Substitutions in an antibody Fv against the VPS9 domain of ANKRD27

The starting design is an antibody Fv that sits across a largely helical face of its target, the VPS9 domain of human ankyrin repeat domain-containing protein 27 (ANKRD27). However plausible they look, all structures and binding effects here are computed, not measured.

Target sequence: ASEDAAFNKITRSLQDLQQKDIGVKPEFSFNIPRAKRELAQLNKCTSPQQKLVCLRKVVQLITQSPSQRVNLETMCADDLLSVLLYLLVKTEIPNWMANLSYIKNFRFSSLAKDELGYCLTSFEAAIEYIRQGSLSAKP

Starting design: VH: QVQLVQSGAEVKKPGASVKVSCKASGYLFSVHFIHWVRQAPGQGLEWMGYIFPKSGFTKYNEKFKGKATMTSDTSASTAYMELSSLRSDDTAVYYCARLNFPSRSLDYWGQGTTVTVSS VL: DIVMTQSPSTLSASVGDRVTITCKASQSVIKFLAWYQQKPGKAPKLLISDASKLQSGVPSRFSGSGSGTEFTLTISSLQPDDFATYFCQQGQGGSYTFGQGTKLEIK

Here is the predicted structure of the unmutated complex.
């Protein structure tokens, strides 16, 4: 609703954002196009579980390097958050707040709950950082 | 209003350990990095490391690996730093500070905790 | 690690002077450069982030400039309240380092 309109106004103002401006390292840039394409499917997911799996897949794509695999638990949080900030700005999803609220109301009982929770929290952090208005495409 | 409140001053003997706390309020604690910064008497600022509270992920300045252990309790909105095997040159003021991740800057600081190590 | 070198180490100036403090990085930090003010017995206070973004509540006489490896903090008209030590800090690449500090003494 109004929260999504406010968020979209911020992301539209950041369309000139470059990967280097947010600290995205070259070794994590290889899979950004695939990760963006996967994230763009978020609104085609019809259940909270499907949306969580989508977010998990995005994170998995980010951690897969052509030269070396990086375990999600050992990836530096700085690097993950940098890529997610970039993806959130560059992937046009008009209803992030609605999606986040929908997913957060989901009650999940599977053994993979901690991994999915980590992925969700990483997106929450990135969304919070954008909402704060502290991100800038230009000095 | 964002606030970081640290535990009080400590006087310790060499070989002991100390655990400093940093209680946060006024923001979503779990998703903001907490950094620890050391300042020895009359010296500059020295980065020790950080923790991401939700995941418990930590990164240490190599100088402090094995000396410092950073943890957090998200239910209490509190970060901790434990220093082990204290020596006299561990005497310093220890600060916690919150990272503004997009700018990589420390926008809010605790008041500091003085740790004095003397025989 | 990225080494941050400040100059000068100590600066004496009079009220009303324009002062400049320089911070040089051993490799590019892009714009991930912050400036802090610290008064005796107090925690550091963030003045400037992103090399040039003035923080809320910081007087407009403070400004920052630079990119890459060389950065400056400028106080356009020094006031008595500006007596303090100033630190730069970089955050490029997930590790963090501070300059050694510049002590600003008011004549």
């Amino acid at each position: 609703a109004s929260e999504d309109a406010a968020f979209n106004k911020i992301t539209r103002s950041l369309q000139d954002l470059q990967q280097k401006d947010i600290g995205v390292k070259p070794e994590f840039s290889f899979n950004i196009p695939r990760a963006k394409r996967e994230l763009a499917q978020l609104n085609k997911c019809t259940s909270p579980q499907q949306k969580l799996v989508c977010l998990r897949k995005v994170v998995q794509l980010i951690t897969q390097s052509p030269s070396q695999r990086v375990n999600l638990e050992t990836m530096c949080a700085d690097d993950l958050l940098s890529v997610l900030l970039y993806l959130l700005v560059k992937t046009e999803i008009p209803n992030w707040m609605a999606n986040l609220s929908y997913i957060k109301n989901f009650r999940f009982s599977s053994l993979a709950k901690d991994e999915l929770g980590y992925c969700l929290t990483s997106f929450e952090a990135a969304i919070e950082y954008i909402r704060q208005g502290s991100l800038s495409a230009k000095p | 209003q964002v606030q970081l409140v640290q535990s009080g001053a400590e006087v310790k003997k060499p070989g002991a350990s100390v655990k400093v706390s940093c209680k946060a309020s006024g923001y979503l604690f779990s998703v903001h990095f907490i950094h620890w910064v050391r300042q020895a008497p009359g010296q500059g600022l020295e980065w020790m490391g950080y923790i991401f509270p939700k995941s418990g992920f930590t990164k240490y300045n190599e100088k402090f690996k094995g000396k410092a252990t950073m943890t957090s309790d998200t239910s209490a909105s509190t970060a901790y730093m434990e220093l082990s095997s204290l020596r006299s040159d561990d005497t310093a003021v220890y600060y916690c500070a919150r990272l503004n991740f997009p700018s990589r800057s420390l926008d809010y600081w605790g008041q500091g905790t003085t740790v004095t190590v003397s025989s | 690690d990225i080494v941050m070198t400040q100059s000068p180490s100590t600066l004496s100036a009079s009220v009303g002077d324009r002062v400049t403090i320089t911070c040089k990085a051993s490799q590019s930090v892009i714009k991930f450069l912050a400036w802090y003010q610290q008064k005796p017995g107090k925690a550091p206070k963030l003045l400037i982030s992103d090399a040039s973004k003035l923080q809320s509540g910081v007087p407009s006489r403070f400004s920052g400039s630079g990119s890459g490896t060389e950065f400056t903090l400028t106080i356009s008209s020094l006031q008595p309240d500006d007596f303090a030590t100033y630190f730069c800090q970089q955050g490029q690449g997930g590790s963090y380092t501070f300059g050694q500090g510049t002590k600003l003494e008011i004549k």

Numbering runs sequentially along each chain. Antibody residues carry a VH or VL label, and unlabelled residues belong to the target.

VH Phe101 lies against Asp78, Leu81, Ser82, Leu85 and Tyr129, with VH Phe33 and VH Phe52 also covering Leu81. VH Tyr50 hydrogen-bonds to Asp78, and VH Arg104 to Ser82 and the Ile22 backbone. VL meets the stretch from Asp21 to Gly23. Each variant is built on, and compared with, the best design so far, called the baseline.

Will VH K54S + VH F101V + VL G94S strengthen predicted binding? No, it is probably weaker. VH Ser54 still touches Thr121, and VL Ser94 only grazes Lys25. VH Val101 keeps Leu81 and Tyr129 but gives up Asp78, Ser82 and Leu85. No single substitution can be blamed.

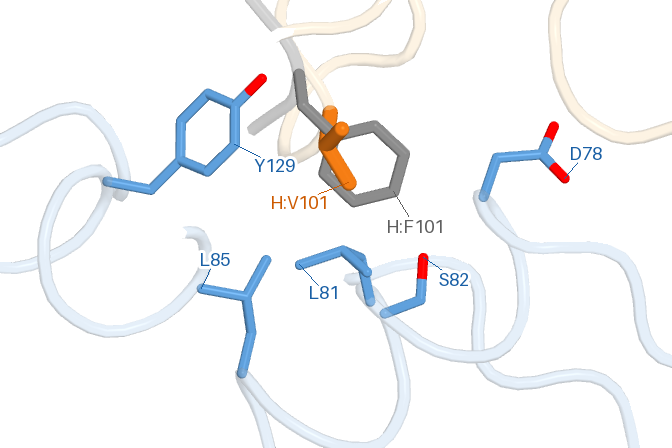
VH F101V near Leu81 and Tyr129, with the old side chain gray, the new one orange and target residues blue. In every panel, a dashed line is a polar contact in that particular model; some don't hold up in repeat predictions, and the text doesn't count them.

Which is predicted to bind more tightly, the VH F52Y + VH F57K + VH F101W variant or the baseline? The baseline, by far. Three phenylalanines that covered Cys76, Ala77, Leu81 and their neighbors change at once. Added bulk and polarity may disrupt that packing, but the variant cannot be placed reliably.

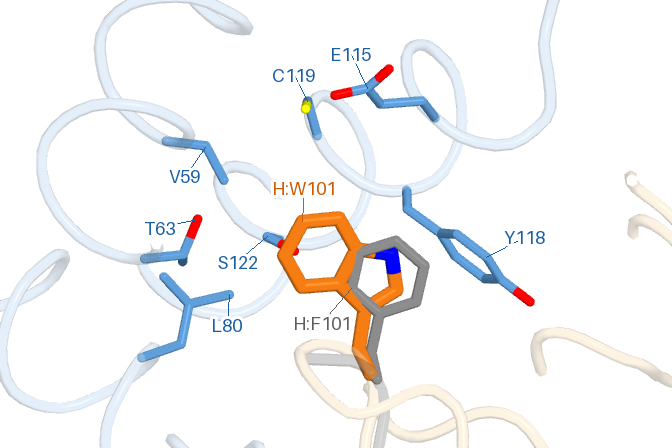
VH F101W with Leu80, Tyr118 and Cys119, the old binder overlaid on the new pose.

Does VH L28K + VH F57N + VL Y96L leave predicted binding intact? Yes, essentially untouched, and the baseline stays. VH Asn57 keeps the ring's contacts with Cys76 and Ala77 and adds a hydrogen bond to the Ala77 backbone. VH Lys28 approaches the target's Lys104, where repulsion might offset any gain.

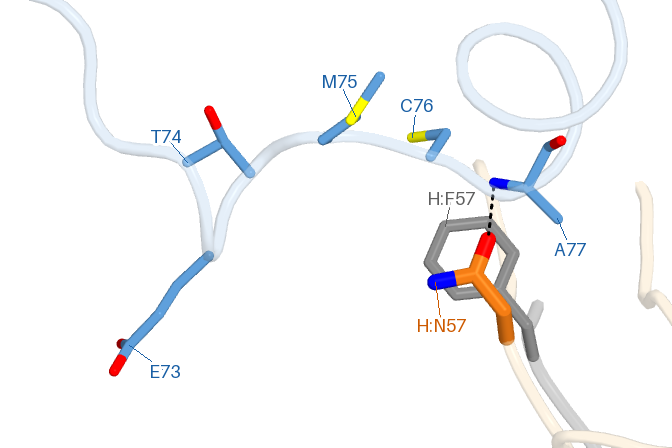
VH F57N beside Cys76 and Ala77.

How is predicted binding affected by VH K54F + VL I30Y + VL K31Y? Positively, and this becomes the baseline. Where lysine touched only Thr121, VH Phe54 spreads over Thr121, Glu124, Ala125 and Glu128, a helical surface that plausibly suits a flat ring. VL Tyr30 reaches Pro26, and VL Tyr31 trades Asp21 and Ser136 for Lys20. The pose also shifts, making credit hard to divide.

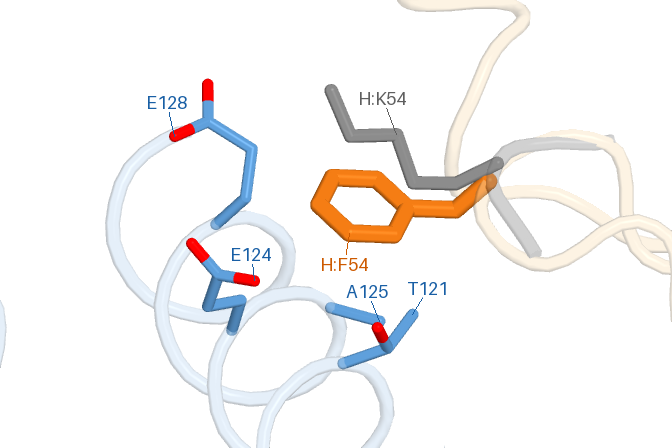
VH K54F with Thr121, Glu124, Ala125 and Glu128, the old binder overlaid on the new pose.

Will VH R104H let the antibody engage the target more strongly? No, the prediction is weaker binding. In the shifted pose, arginine forms salt bridges with Asp78 and Asp79 and hydrogen-bonds to the Gly23 backbone. Histidine, shorter and mostly neutral, hardly reaches the acidic pair, which likely explains the loss.

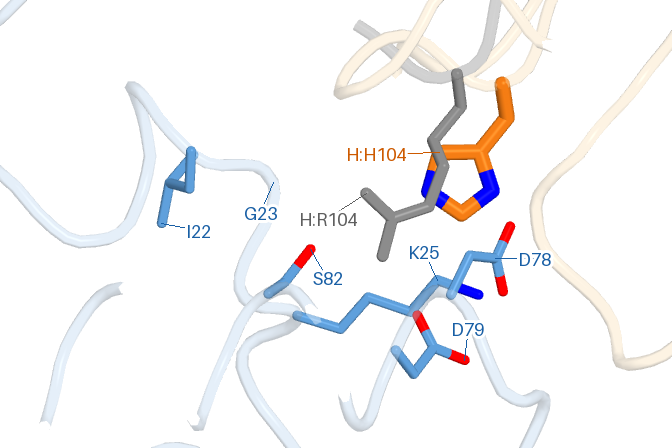
VH R104H near Gly23, Asp78 and Asp79.

Compare VH F57E + VL G93S + VL G94S with the baseline: which has the tighter modelled binding? The variant, so all three substitutions carry forward. VH Glu57 keeps the Ala77 contact and adds a hydrogen bond to Tyr118. Where glycine made scant contact, VL Ser94 rests on Cys76 and hydrogen-bonds to Asp78 and Asp79. Either change could help, while VL Ser93 merely brushes Lys25.

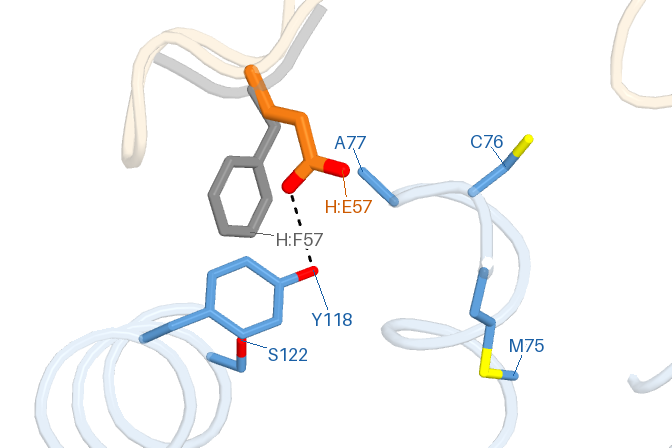
VH F57E beside Ala77 and Tyr118.

Does VH V31I + VH F33Q + VH P102W preserve predicted binding? No, it impairs it severely, leaving no trustworthy pose. Glutamine removes the ring that lay on Ala77 and Asp78, and tryptophan may be too large for the site where proline met Ile22.

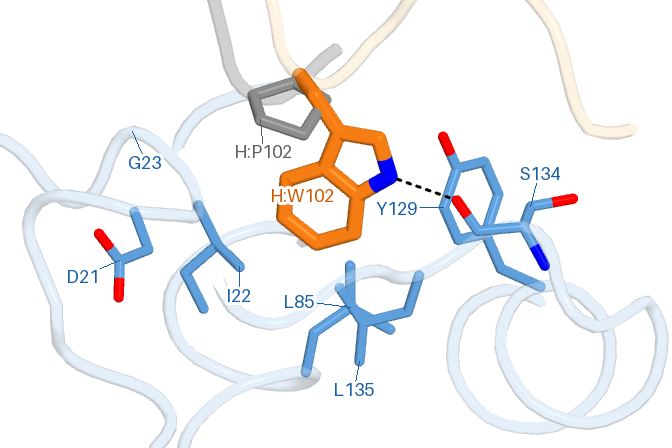
VH P102W near Ile22, Tyr129 and Leu135.

What does VH L28G + VH F54G + VH R104L do to computed binding? It weakens it greatly, and the pose is uncertain. The glycines remove side chains that covered Gln132 and the Thr121 to Glu128 patch, while leucine cannot form arginine's salt bridges. These losses probably add up.

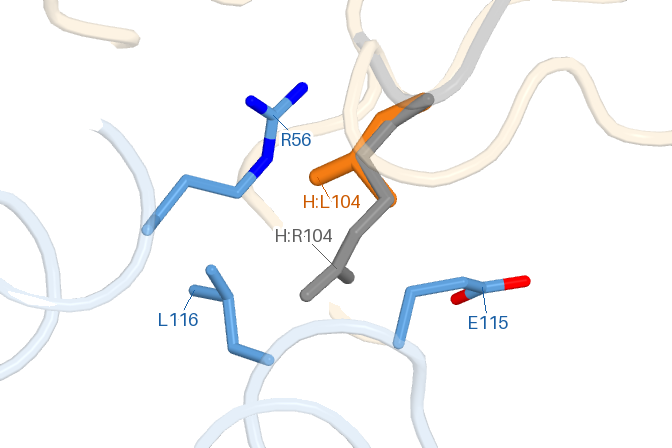
VH R104L with Arg56, Glu115 and Leu116, the old binder overlaid on the new pose.

Will VH V31W + VH E57I + VL S94R tighten the predicted grip? No, it is far weaker, with no dependable placement. Isoleucine cannot keep the side-chain hydrogen bond to Tyr118. Large residues also replace small ones against Tyr129 and the acidic pair, so crowding may contribute.

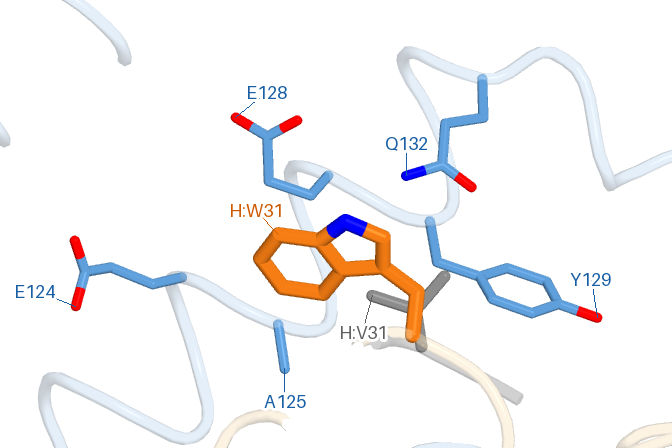
VH V31W near Glu128 and Tyr129.

Between VH H32Q + VH F54T + VH R104K and the baseline, which is expected to bind better? The baseline, by a wide margin. VH Gln32 lacks histidine's hydrogen bond to Gln132, VH Thr54 retains only Ala125, and VH Lys104 misses both aspartates. Several anchors thus loosen together, and a new salt bridge from VL Asp50 to Lys138 apparently cannot compensate.

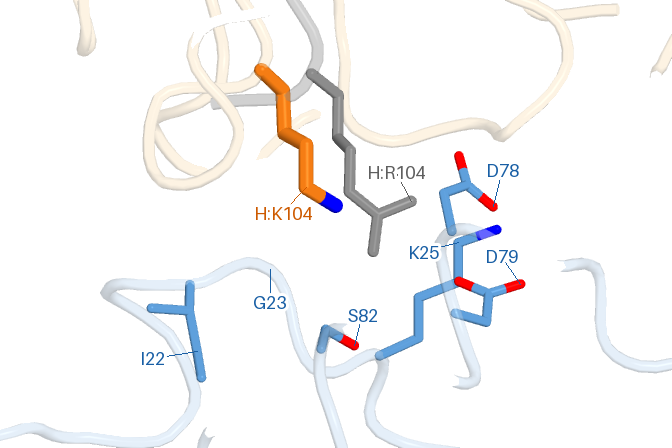
VH R104K near Gly23, Asp78 and Asp79.

Does VH F54L leave modelled binding intact? No, it impairs it. Leucine holds Thr121 and Ala125 but loses Glu124 and Glu128. This single substitution suggests that being hydrophobic is not enough here, and that the ring's breadth matters.

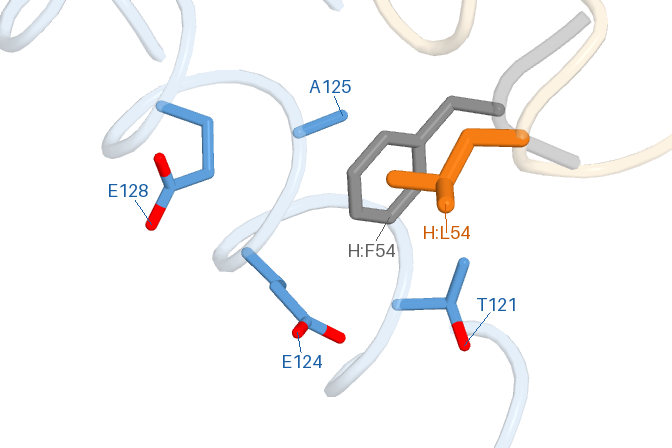
VH F54L with Thr121, Glu124, Ala125 and Glu128.

How is predicted binding affected by VH F54H? Negatively. Histidine gains a hydrogen bond to the Thr121 backbone but, like leucine, lets go of Glu124 and Glu128. A smaller, more polar ring seems unable to replace phenylalanine's coverage.

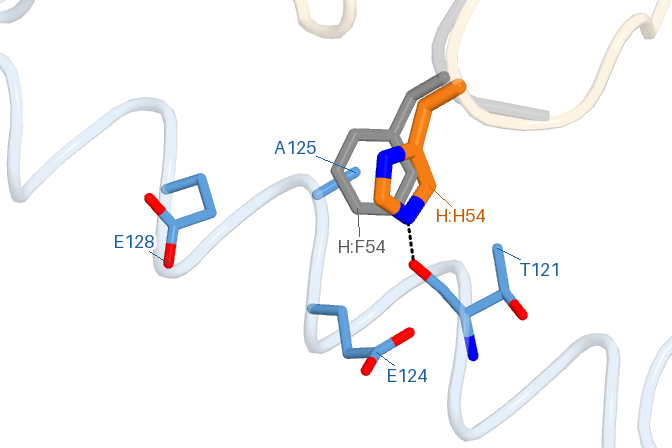
VH F54H with Thr121, Glu124, Ala125 and Glu128.

Will VH V31M + VH R104N + VL S94N make the antibody hold on more strongly? No, much weaker binding is predicted. Two residues that bonded to both Asp78 and Asp79 are replaced, and a positive charge disappears. That is a plausible cause, though the new pose is too uncertain to confirm it.

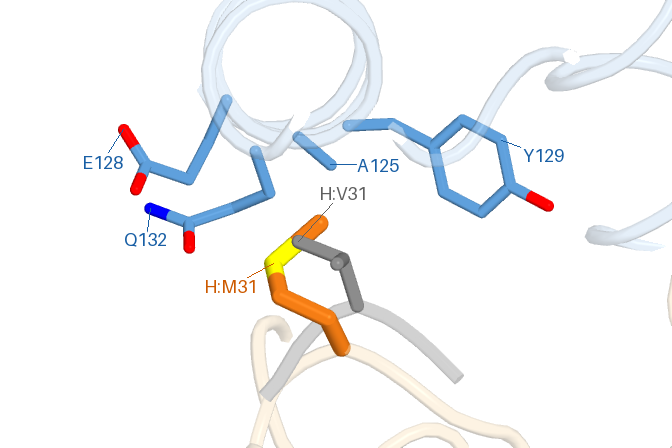
VH V31M near Ala125, Glu128 and Tyr129.

Set VH R104K + VL Y31N + VL Q92G against the baseline: which is predicted to bind more tightly? Neither; they look equivalent, and the baseline stays. VH Lys104 exchanges the salt bridges for a hydrogen bond to Ser82, and VL Asn31 loses Lys20. New VL hydrogen bonds to Lys25 and Glu27 may compensate, so arginine appears replaceable in some settings.

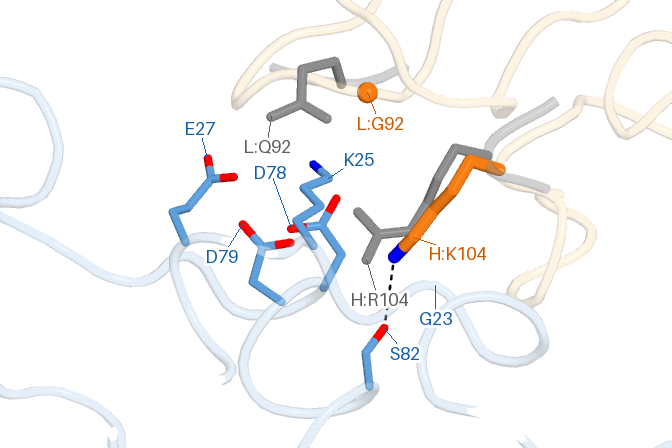
VH R104K and VL Q92G near Gly23, Lys25, Glu27 and Ser82.

Is computed binding preserved under VH V31M + VH F33V + VH Y50R? No, it weakens. VH Met31 adds Ala125, and VH Arg50 turns a hydrogen bond with Asp78 into a salt bridge. However, VH Val33 falls short of Ala77 and Asp78, and VH Phe52 leaves Leu81. The lost packing may outweigh the gains.

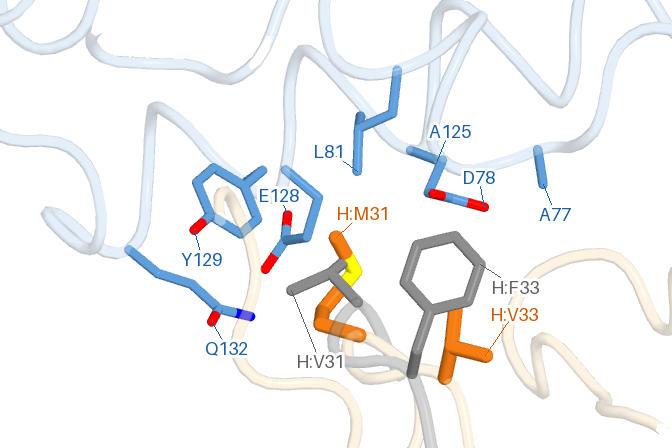
VH V31M and VH F33V with Ala77, Asp78, Ala125 and Tyr129.

How does predicted binding respond to VH S55L + VH E57F + VH R104T? It drops steeply, and no reliable pose emerges. Phenylalanine cannot make glutamate's hydrogen bond to Tyr118, and short, neutral threonine cannot form salt bridges with the aspartates. Both losses could contribute.

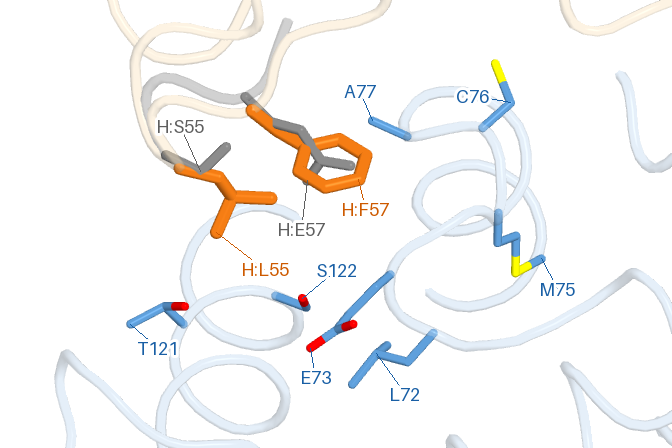
VH E57F and VH S55L near Cys76, Ala77 and Thr121.

Will VH V31A + VH F33Y + VL S93Q strengthen modelled binding? No, it is far weaker. VH Ala31 still meets Glu128 and Tyr129, and VL Gln93 remains peripheral. VH Tyr33 hydrogen-bonds to the Asp78 backbone but leaves Ala77, while VH Tyr50 loses Asp78 and VH Phe52 loses Leu81. The added hydroxyl may unsettle this aromatic cluster, though it is not tested alone.

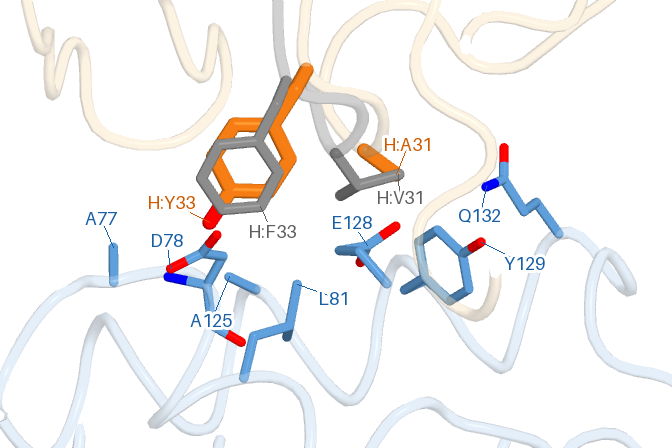
VH V31A and VH F33Y with Asp78, Leu81, Glu128 and Tyr129.

Which has the tighter predicted binding, VH P102L or the baseline? Neither; they are about level, and proline stays. Leucine keeps Ile22 and adds Leu135, but VH Glu57 loses its hydrogen bond to Tyr118. These and other small rearrangements may cancel out.

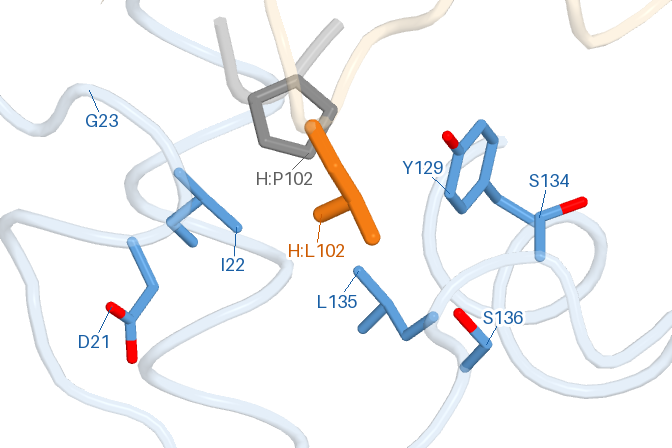
VH P102L near Ile22 and Leu135.

Does VH F101V leave predicted binding intact? Yes, and it improves it, so valine carries forward. It touches only Ser82, where phenylalanine also met Asp78, Leu81, Leu85 and Tyr129. VH His32 gains a hydrogen bond to Ser134, but the contacts do not readily explain the improvement. The same substitution appeared in the first, probably weaker variant, so its companions or the surrounding interface seem to matter.

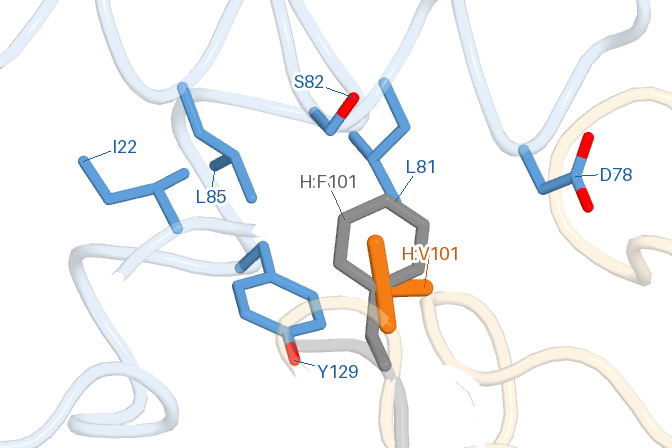
VH F101V with Leu81, Ser82 and Tyr129.

This variant is the best overall, with a confidently modelled interface and far better predicted binding than the start. It carries VH K54F + VH F57E + VH F101V + VL I30Y + VL K31Y + VL G93S + VL G94S.

Final design: VH: QVQLVQSGAEVKKPGASVKVSCKASGYLFSVHFIHWVRQAPGQGLEWMGYIFPFSGETKYNEKFKGKATMTSDTSASTAYMELSSLRSDDTAVYYCARLNVPSRSLDYWGQGTTVTVSS VL: DIVMTQSPSTLSASVGDRVTITCKASQSVYYFLAWYQQKPGKAPKLLISDASKLQSGVPSRFSGSGSGTEFTLTISSLQPDDFATYFCQQGQSSSYTFGQGTKLEIK

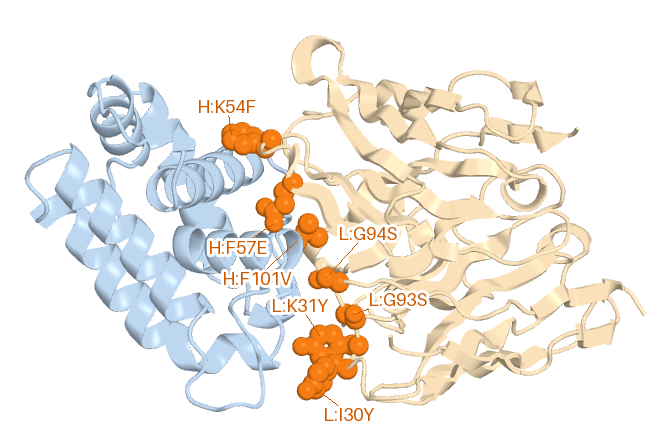
The final complex, with the target pale blue, the antibody pale orange and side chains that differ from the start as orange spheres.

Against this target, the predictions favor broad aromatic packing on the helices, with polar partners around Asp78 and Asp79. Single substitutions give the clearest evidence. Phenylalanine at VH 54 suits the surface around Thr121 and Ala125 better than leucine or histidine. VH 104 favors a long, positive side chain: arginine beats histidine, and lysine is tolerated in one combination. At VH 101, compact valine beats phenylalanine in the final setting.

Grouped substitutions give more tentative support to VH Phe33, VH Tyr50 and VH Phe52 around Ala77, Asp78 and Leu81. The same goes for VH Glu57 bonding to Tyr118, small VL Ser94 bonding to the aspartates, and VL Tyr30 and VL Tyr31 against Pro26 and Lys20. The predictions argue against shrinking VH 54, removing the charge at VH 104, disturbing the VH Phe33 cluster, or changing several anchors while adding bulk at VH 31, 101 or 102.